A nanobody against a Taibaiella lipoprotein

The target was a lipoprotein from Taibaiella, possibly a single domain of it: MLNVKGSFIVFVAALSLASCQPTKDDYRKDFVKGCVNRYAKDSSVASVPGRKLVEEYCNCVGDNLNAQMDASQWRTFNKSDDTSMSKYQSYIRPCREDFERKKVLLPRE

The starting binder was this nanobody, numbered sequentially along its chain: QVQLQESGGGLVQAGGSLRVSCAASGRNASRYNMAWFRQAPGKEREFLAAMDRLLFTKYGDSVRGRFTISRDYAKNSVDLQLDGLRPEDTAVYYCAAASPGASLSDISEYDYWGQGTQVTVSS

Computed backbone of the complex, before any changes:
Amino acid sequence: MLNVKGSFIVFVAALSLASCQPTKDDYRKDFVKGCVNRYAKDSSVASVPGRKLVEEYCNCVGDNLNAQMDASQWRTFNKSDDTSMSKYQSYIRPCREDFERKKVLLPRE
Amino acid sequence: QVQLQESGGGLVQAGGSLRVSCAASGRNASRYNMAWFRQAPGKEREFLAAMDRLLFTKYGDSVRGRFTISRDYAKNSVDLQLDGLRPEDTAVYYCAAASPGASLSDISEYDYWGQGTQVTVSS
């Protein structure tokens, strides 16, 4: 099998790569983690209720995108290409609007 | 590189509303943090609002609840809706862009600026 050289190795690597490749759900989890890490540091949401709102926002966006994208589309989205946001912004915007509405109700302290 | 052009300024009575718009162009314009600042005569440039690529937003304290930032990637535009306008809101309004990951409200992070649009609020 290895003596059939590159062909067998390519097939085994392709199968291993497919079984080890991130799924769309793996991309969603990484997106949410990065989203929370980025935004929970903002002083306007640096409270326990503020952190919960950021988590809700990040999960809302992650879930809405994951419903629309497969793993390959996640990879394109993560490269910040010019067309992804034009295509997917309508799935993000409701999450932002909900977040902003609730954020106004947070304690200032 | 991104290039920014503001529009929509003008004269409005106190209590009125106005919408200023920023057209962004250039390769990968969609990835930048986008913000609005203003500068009244004799004053320093003041942060108003910003939105990153994922539509996460931040507002300056002086305009919270009155101004609303929005972003449309199909139009490559970033708008600021100005409601409840007061004479002290009279200023030149500037659109600005910063690299991804930068702080949204830190003026020093903004490398690209428009020419500004005048908003004048009469009493």

All structures and binding outcomes described here were computed, not measured.

The first trial made T57S/Y59V in the binder's CDR2. Next to the starting design, the variant was predicted to bind about equally well. Thr57 had hydrogen-bonded to the target's Glu100 and Lys103, whereas serine bonded to Arg96, and valine gave up Tyr59's marginal contacts. The exchange apparently balanced out, and the starting design remained the incumbent.

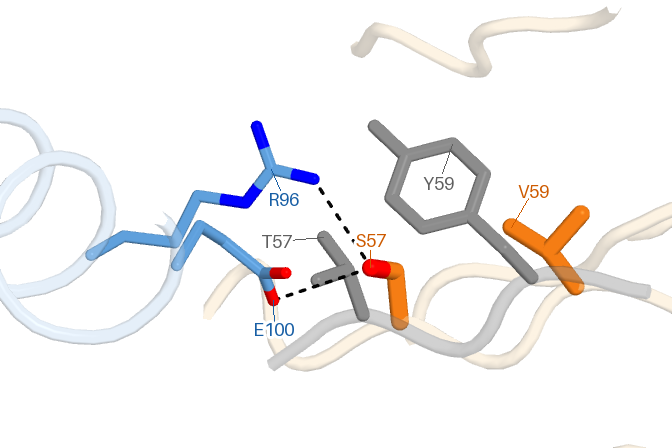
T57S/Y59V beside the target's Arg96 and Glu100, with old side chains gray, new ones orange and target residues blue. Dashes in these pictures mark polar contacts in a single prediction; some don't hold up in repeat predictions, and the text doesn't count them.

The second trial made S30T/R53Q/L55I across CDR1 and CDR2, and its estimated affinity was far below the incumbent's. Ser30 had hydrogen-bonded to the target's Asp82, Arg53 to Ser80 and the Phe77 backbone, and Leu55 had rested against Ile92, Arg93 and Arg96. The variant could not be placed reliably, so no one change could be blamed.

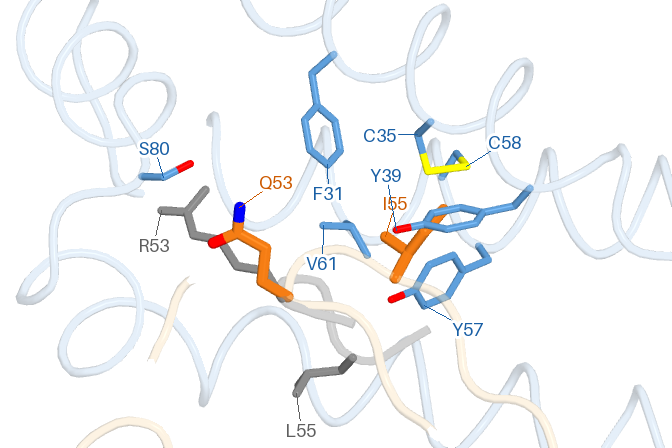
L55I and R53Q, overlaid on the earlier pose, with target residues including Phe31, Tyr39, Tyr57 and Ser80.

T57A came next and was predicted to help binding. Alanine gave up the threonine's hydrogen bonds and only grazed the target's Arg96, Glu100 and Lys103, while the binder's framework Tyr73 gained a backbone hydrogen bond to Ser86. A smaller side chain may have let the binder settle more comfortably. This variant became the incumbent.

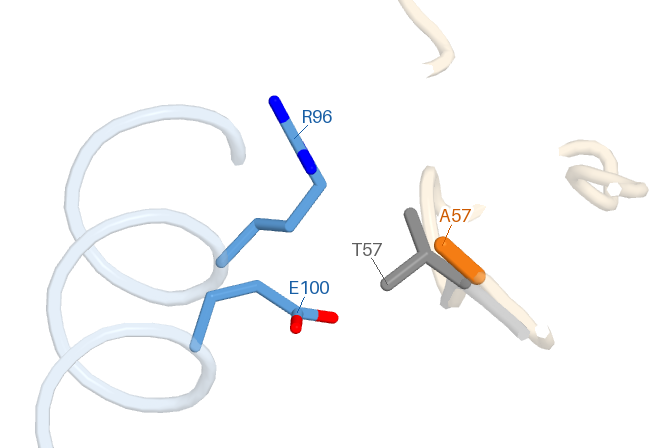
T57A beside the target's Arg96 and Glu100.

By the model's reckoning, A29G/L54F was a much weaker binder than the incumbent. Gly29 in CDR1 kept the backbone bond to the target's Asp82, and Phe54, like leucine, lay against Phe31 and Phe77. Elsewhere, the binder's Lys58 lost its salt bridge to Asp42. Ring bulk or glycine's flexibility may have been costly, but the contacts did little to explain so large a loss.

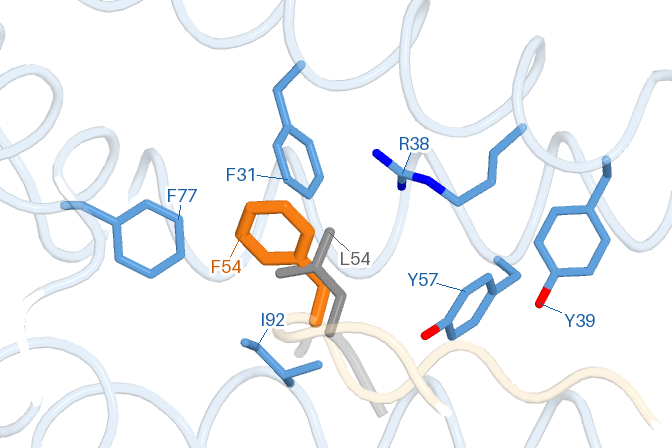
L54F among the target's Phe31, Tyr57, Phe77 and Ile92.

With D52Y in CDR2, the binder was expected to grip the target more loosely. Asp52 had hydrogen-bonded to the target's Tyr39, whereas tyrosine leaned on Arg38. The binder's Leu54 also shifted from Phe31 and Phe77 to Gln89 and Ile92, suggesting that the large ring displaced the loop.

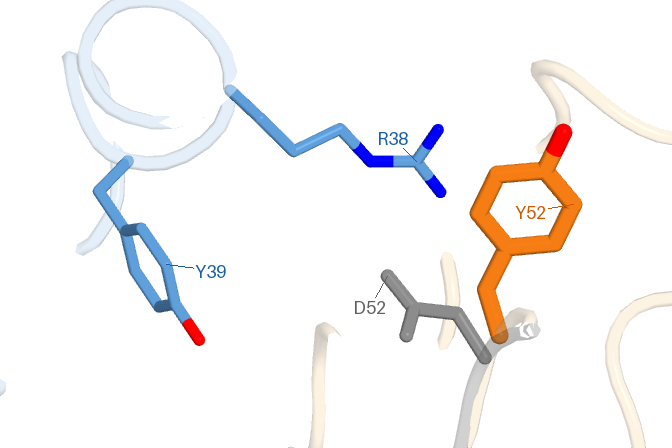
D52Y beside the target's Arg38 and Tyr39.

A57K was flagged for a large predicted loss of affinity. Alanine had sat lightly near the target's Arg96, Glu100 and Lys103, and the lysine variant had no dependable pose. A long, positive side chain was plausibly unwelcome beside Arg96 and Lys103, despite the nearby glutamate.

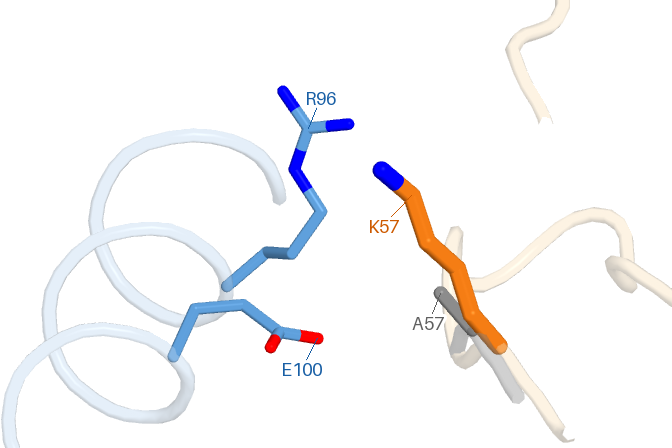
A57K with the target's Arg96 and Glu100.

The seventh trial made R53D/F56Y in CDR2, and the variant was predicted to bind better than the incumbent. Arg53 had lain against the target's Phe77, Ser80 and Met85; aspartate instead formed a salt bridge with Arg38. Tyr56 kept the phenylalanine's packing on Tyr39 and Phe99, added Tyr57, and hydrogen-bonded to Asp42. Each change found a complementary partner, though their shares of the gain were unknown. Both were carried forward.

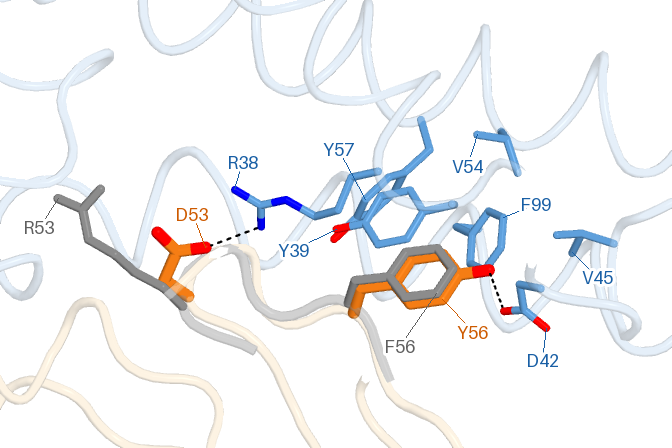
R53D/F56Y with the target's Arg38, Tyr39, Asp42, Tyr57 and Phe99.

For L55R/Y59I/P100K, estimated affinity fell far below the incumbent's. Leu55 had packed against the target's Ile92, Arg93 and Arg96, Tyr59 had brushed Arg96, and Pro100 in CDR3 had touched Ser80. No credible pose emerged. Placing arginine beside the target's own arginines was a possible cause, but it was not tested alone.

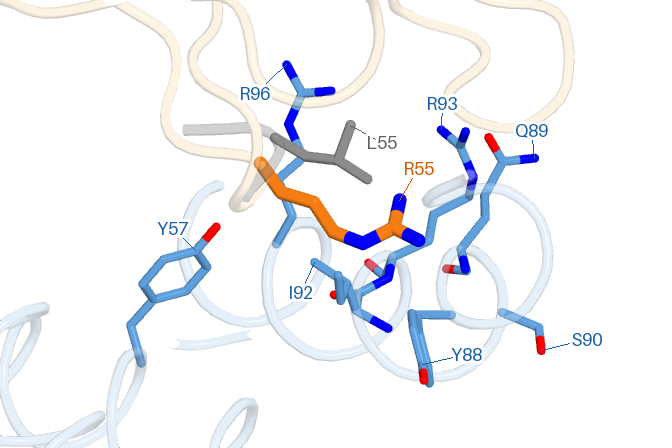
L55R, overlaid on the earlier pose, near the target's Ile92, Arg93 and Arg96.

D53F/L55E/A57T appeared to hurt binding in the prediction. Phe53 replaced the salt bridge to the target's Arg38 with packing on Arg38 and Met85. Glu55 formed salt bridges with Arg93 and Arg96, and Thr57 regained its hydrogen bond to Glu100. These attractive pairings may not have repaid the cost of stripping water from polar groups, and the trial also undid the helpful T57A.

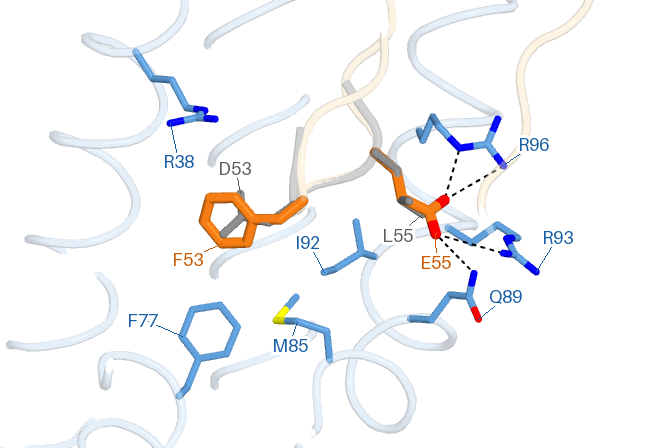
D53F and L55E with the target's Arg38, Met85, Arg93 and Arg96.

The model rated S99G about as good a binder as the incumbent. Neither serine nor glycine at this CDR3 position made lasting contact with the target, which probably explained the indifference. Serine was retained.

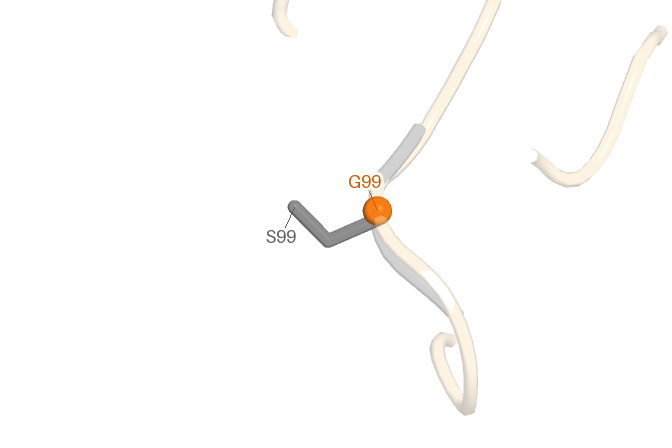
S99G, with no target residue close enough to be drawn.

Once M51Y/D52Y was made, the modelled grip was far looser. Met51 had only skimmed the target's Arg96, but Asp52 had paired with Arg38 and hydrogen-bonded to Tyr39. The variant could not be docked with confidence. Losing the aspartate probably contributed, since D52Y alone had already been unfavorable.

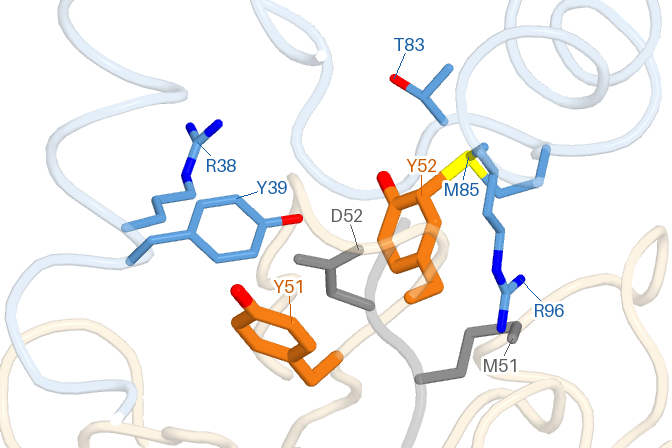
M51Y/D52Y with the target's Arg38, Tyr39, Met85 and Arg96.

L55I/Y56F/A57E registered as a predicted loss of affinity. Ile55 kept the leucine's packing partners, and Glu57 hardly reached the target's Arg96. Phe56 kept its aromatic neighbors but lost the hydrogen bond to Asp42, which paired with the binder's Lys58 instead. The result was consistent with a useful hydroxyl on Tyr56, without isolating it.

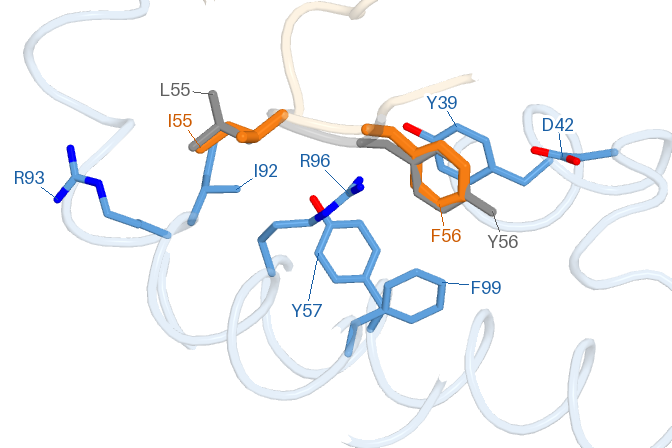
L55I and Y56F with the target's Tyr39, Asp42, Ile92, Arg96 and Phe99.

The thirteenth trial made R31N in CDR1, and the variant was predicted to bind far worse than the incumbent. Arg31 had stretched along the target's Phe77, Ser80 and Met85, hydrogen-bonding to Ser80 and the Phe77 backbone, much as Arg53 once had. Asparagine managed only a bond to the Ser80 backbone. This patch seemed to need a long side chain offering both packing surface and hydrogen-bond donors.

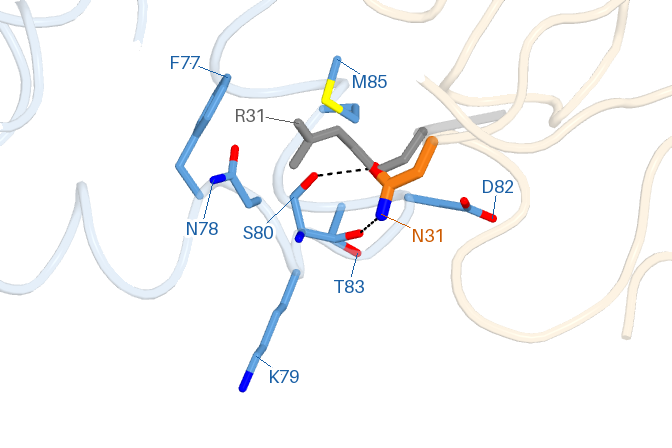
R31N with the target's Phe77, Ser80, Thr83 and Met85.

The affinity of S30N/R31V/D53K was likewise estimated to be far lower. Asn30 lost the serine's hydrogen bonds to the backbone of the target's Thr83 and Met85, and Val31 touched only Ser80. Lys53 bonded to Ser80 in place of the salt bridge to Arg38. Removing Arg31 could have accounted for much of the loss, perhaps compounded by the charge reversal.

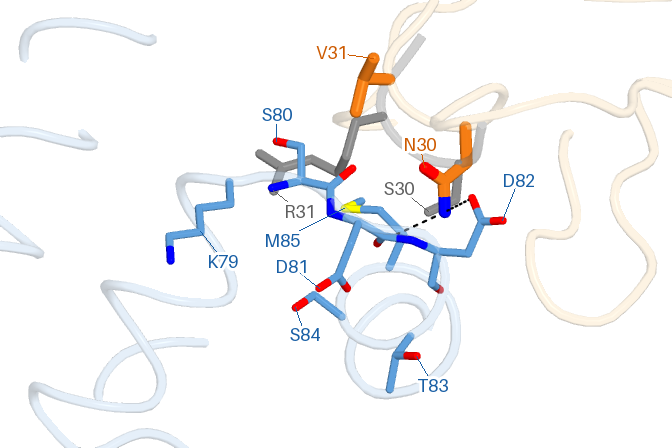
S30N and R31V with the target's Ser80, Asp82, Thr83 and Met85.

N28D/A29V/L104F was predicted to help binding. In CDR1, Asn28 had contacted the target's Ser80, Asp81 and Asp82, whereas aspartate hydrogen-bonded to Ser84, away from those acidic residues. Position 29 made no stable contact before or after. In CDR3, Phe104 reached the target's Tyr39, which leucine had not. Either new contact could have contributed, and all three changes passed into the new incumbent.

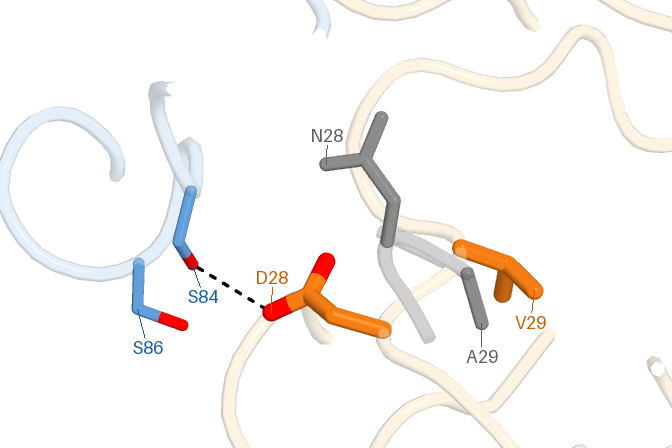
N28D and A29V near the target's Ser84 and Ser86, with the old binder overlaid on the new pose.

By the model's estimate, S30M/L54M was a much weaker binder. Met30 spread over the target's Asp82, Met85 and Ser86 but lost the serine's bond to the Met85 backbone. Met54 kept Phe31 and exchanged Arg38 for Cys35 and Val61. The binder's Asp28 lost its bond to Ser84 and came near the like-charged Asp82, suggesting that the longer side chains disturbed the seating of CDR1.

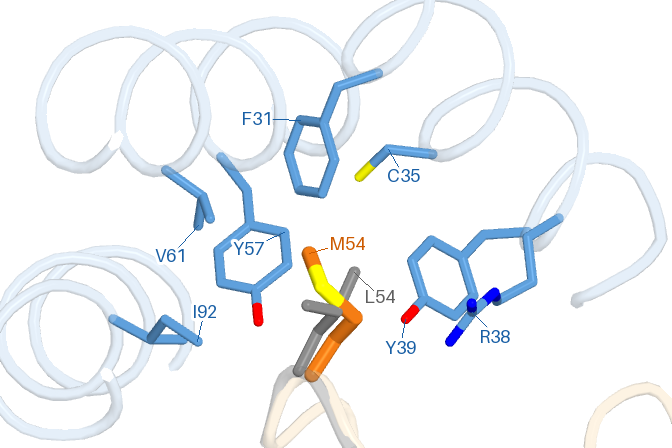
L54M among the target's Phe31, Cys35, Arg38 and Val61.

With S30A/D53N/L55F, the expected grip was looser than the incumbent's. Ala30 could not hydrogen-bond to the backbone of the target's Met85, and Asn53 replaced the Arg38 salt bridge with neutral hydrogen bonds to Arg38 and Ser80. Phe55 gained Gln89 but left Arg93, and the binder's Arg31 lost hold of Phe77. Any of these shifts might have mattered.

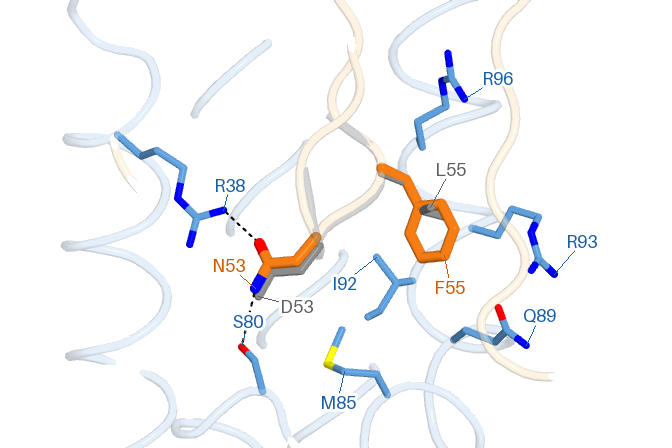
D53N and L55F with the target's Arg38, Ser80, Gln89, Ile92 and Arg96.

L55F alone was marked by a large predicted loss of affinity. The ring kept the leucine's contacts with the target's Ile92, Arg93 and Arg96 and added Gln89, while the binder's Arg31 lost its bond to the Thr83 backbone. More contact thus did not mean a better fit, perhaps because the ring was too bulky. The contacts did not explain why the preceding triple change had cost less.

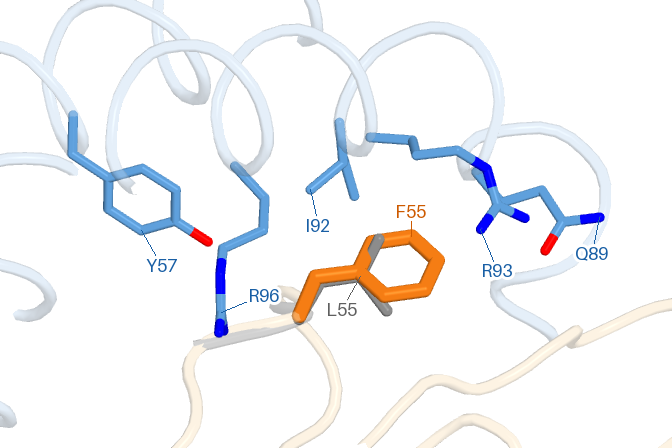
L55F among the target's Tyr57, Gln89, Ile92, Arg93 and Arg96.

The best design overall carried N28D/A29V/R53D/F56Y/T57A/L104F and was predicted, with a confidently modelled interface, to bind far better than the starting nanobody: QVQLQESGGGLVQAGGSLRVSCAASGRDVSRYNMAWFRQAPGKEREFLAAMDDLLYAKYGDSVRGRFTISRDYAKNSVDLQLDGLRPEDTAVYYCAAASPGASFSDISEYDYWGQGTQVTVSS

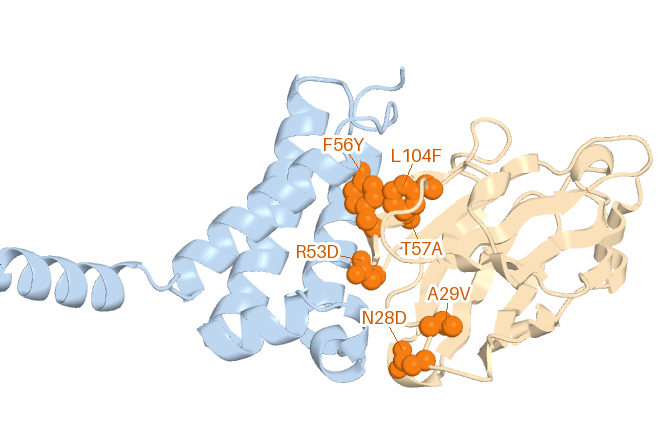
The final complex, with the target pale blue, the binder pale orange and the side chains that differ from the start as orange spheres.

For this target, the predictions favored an interface built on CDR2 and supported by CDR1. In CDR2, they favored aspartates at 52 and 53 facing the target's Arg38, leucine at 54 against Phe31, and leucine at 55 against Ile92, Arg93 and Arg96. Tyrosine suited position 56, packing among the target's aromatic residues while reaching Asp42, and position 57 did best with a small alanine. In CDR1, the clearest need was the long Arg31 beside the target's Phe77 and Met85, with a small hydrogen-bonding serine at 30. The binder's Asp28 and Phe104 added contacts with Ser84 and Tyr39, though they were tested only together and with Val29. Framework residues Ile69, Arg71 and Tyr73, never varied, supplied backbone hydrogen bonds to the target helix running from Gln89 to Arg96.

The predictions disfavored shortening Arg31, putting an aromatic ring at 52 or 55, and placing lysine at 57. Replacing Ser30, Asp53 or Leu54 also fared poorly, though always alongside other changes. Side chains of fitting size and charge were favored over those that merely touched more of the target.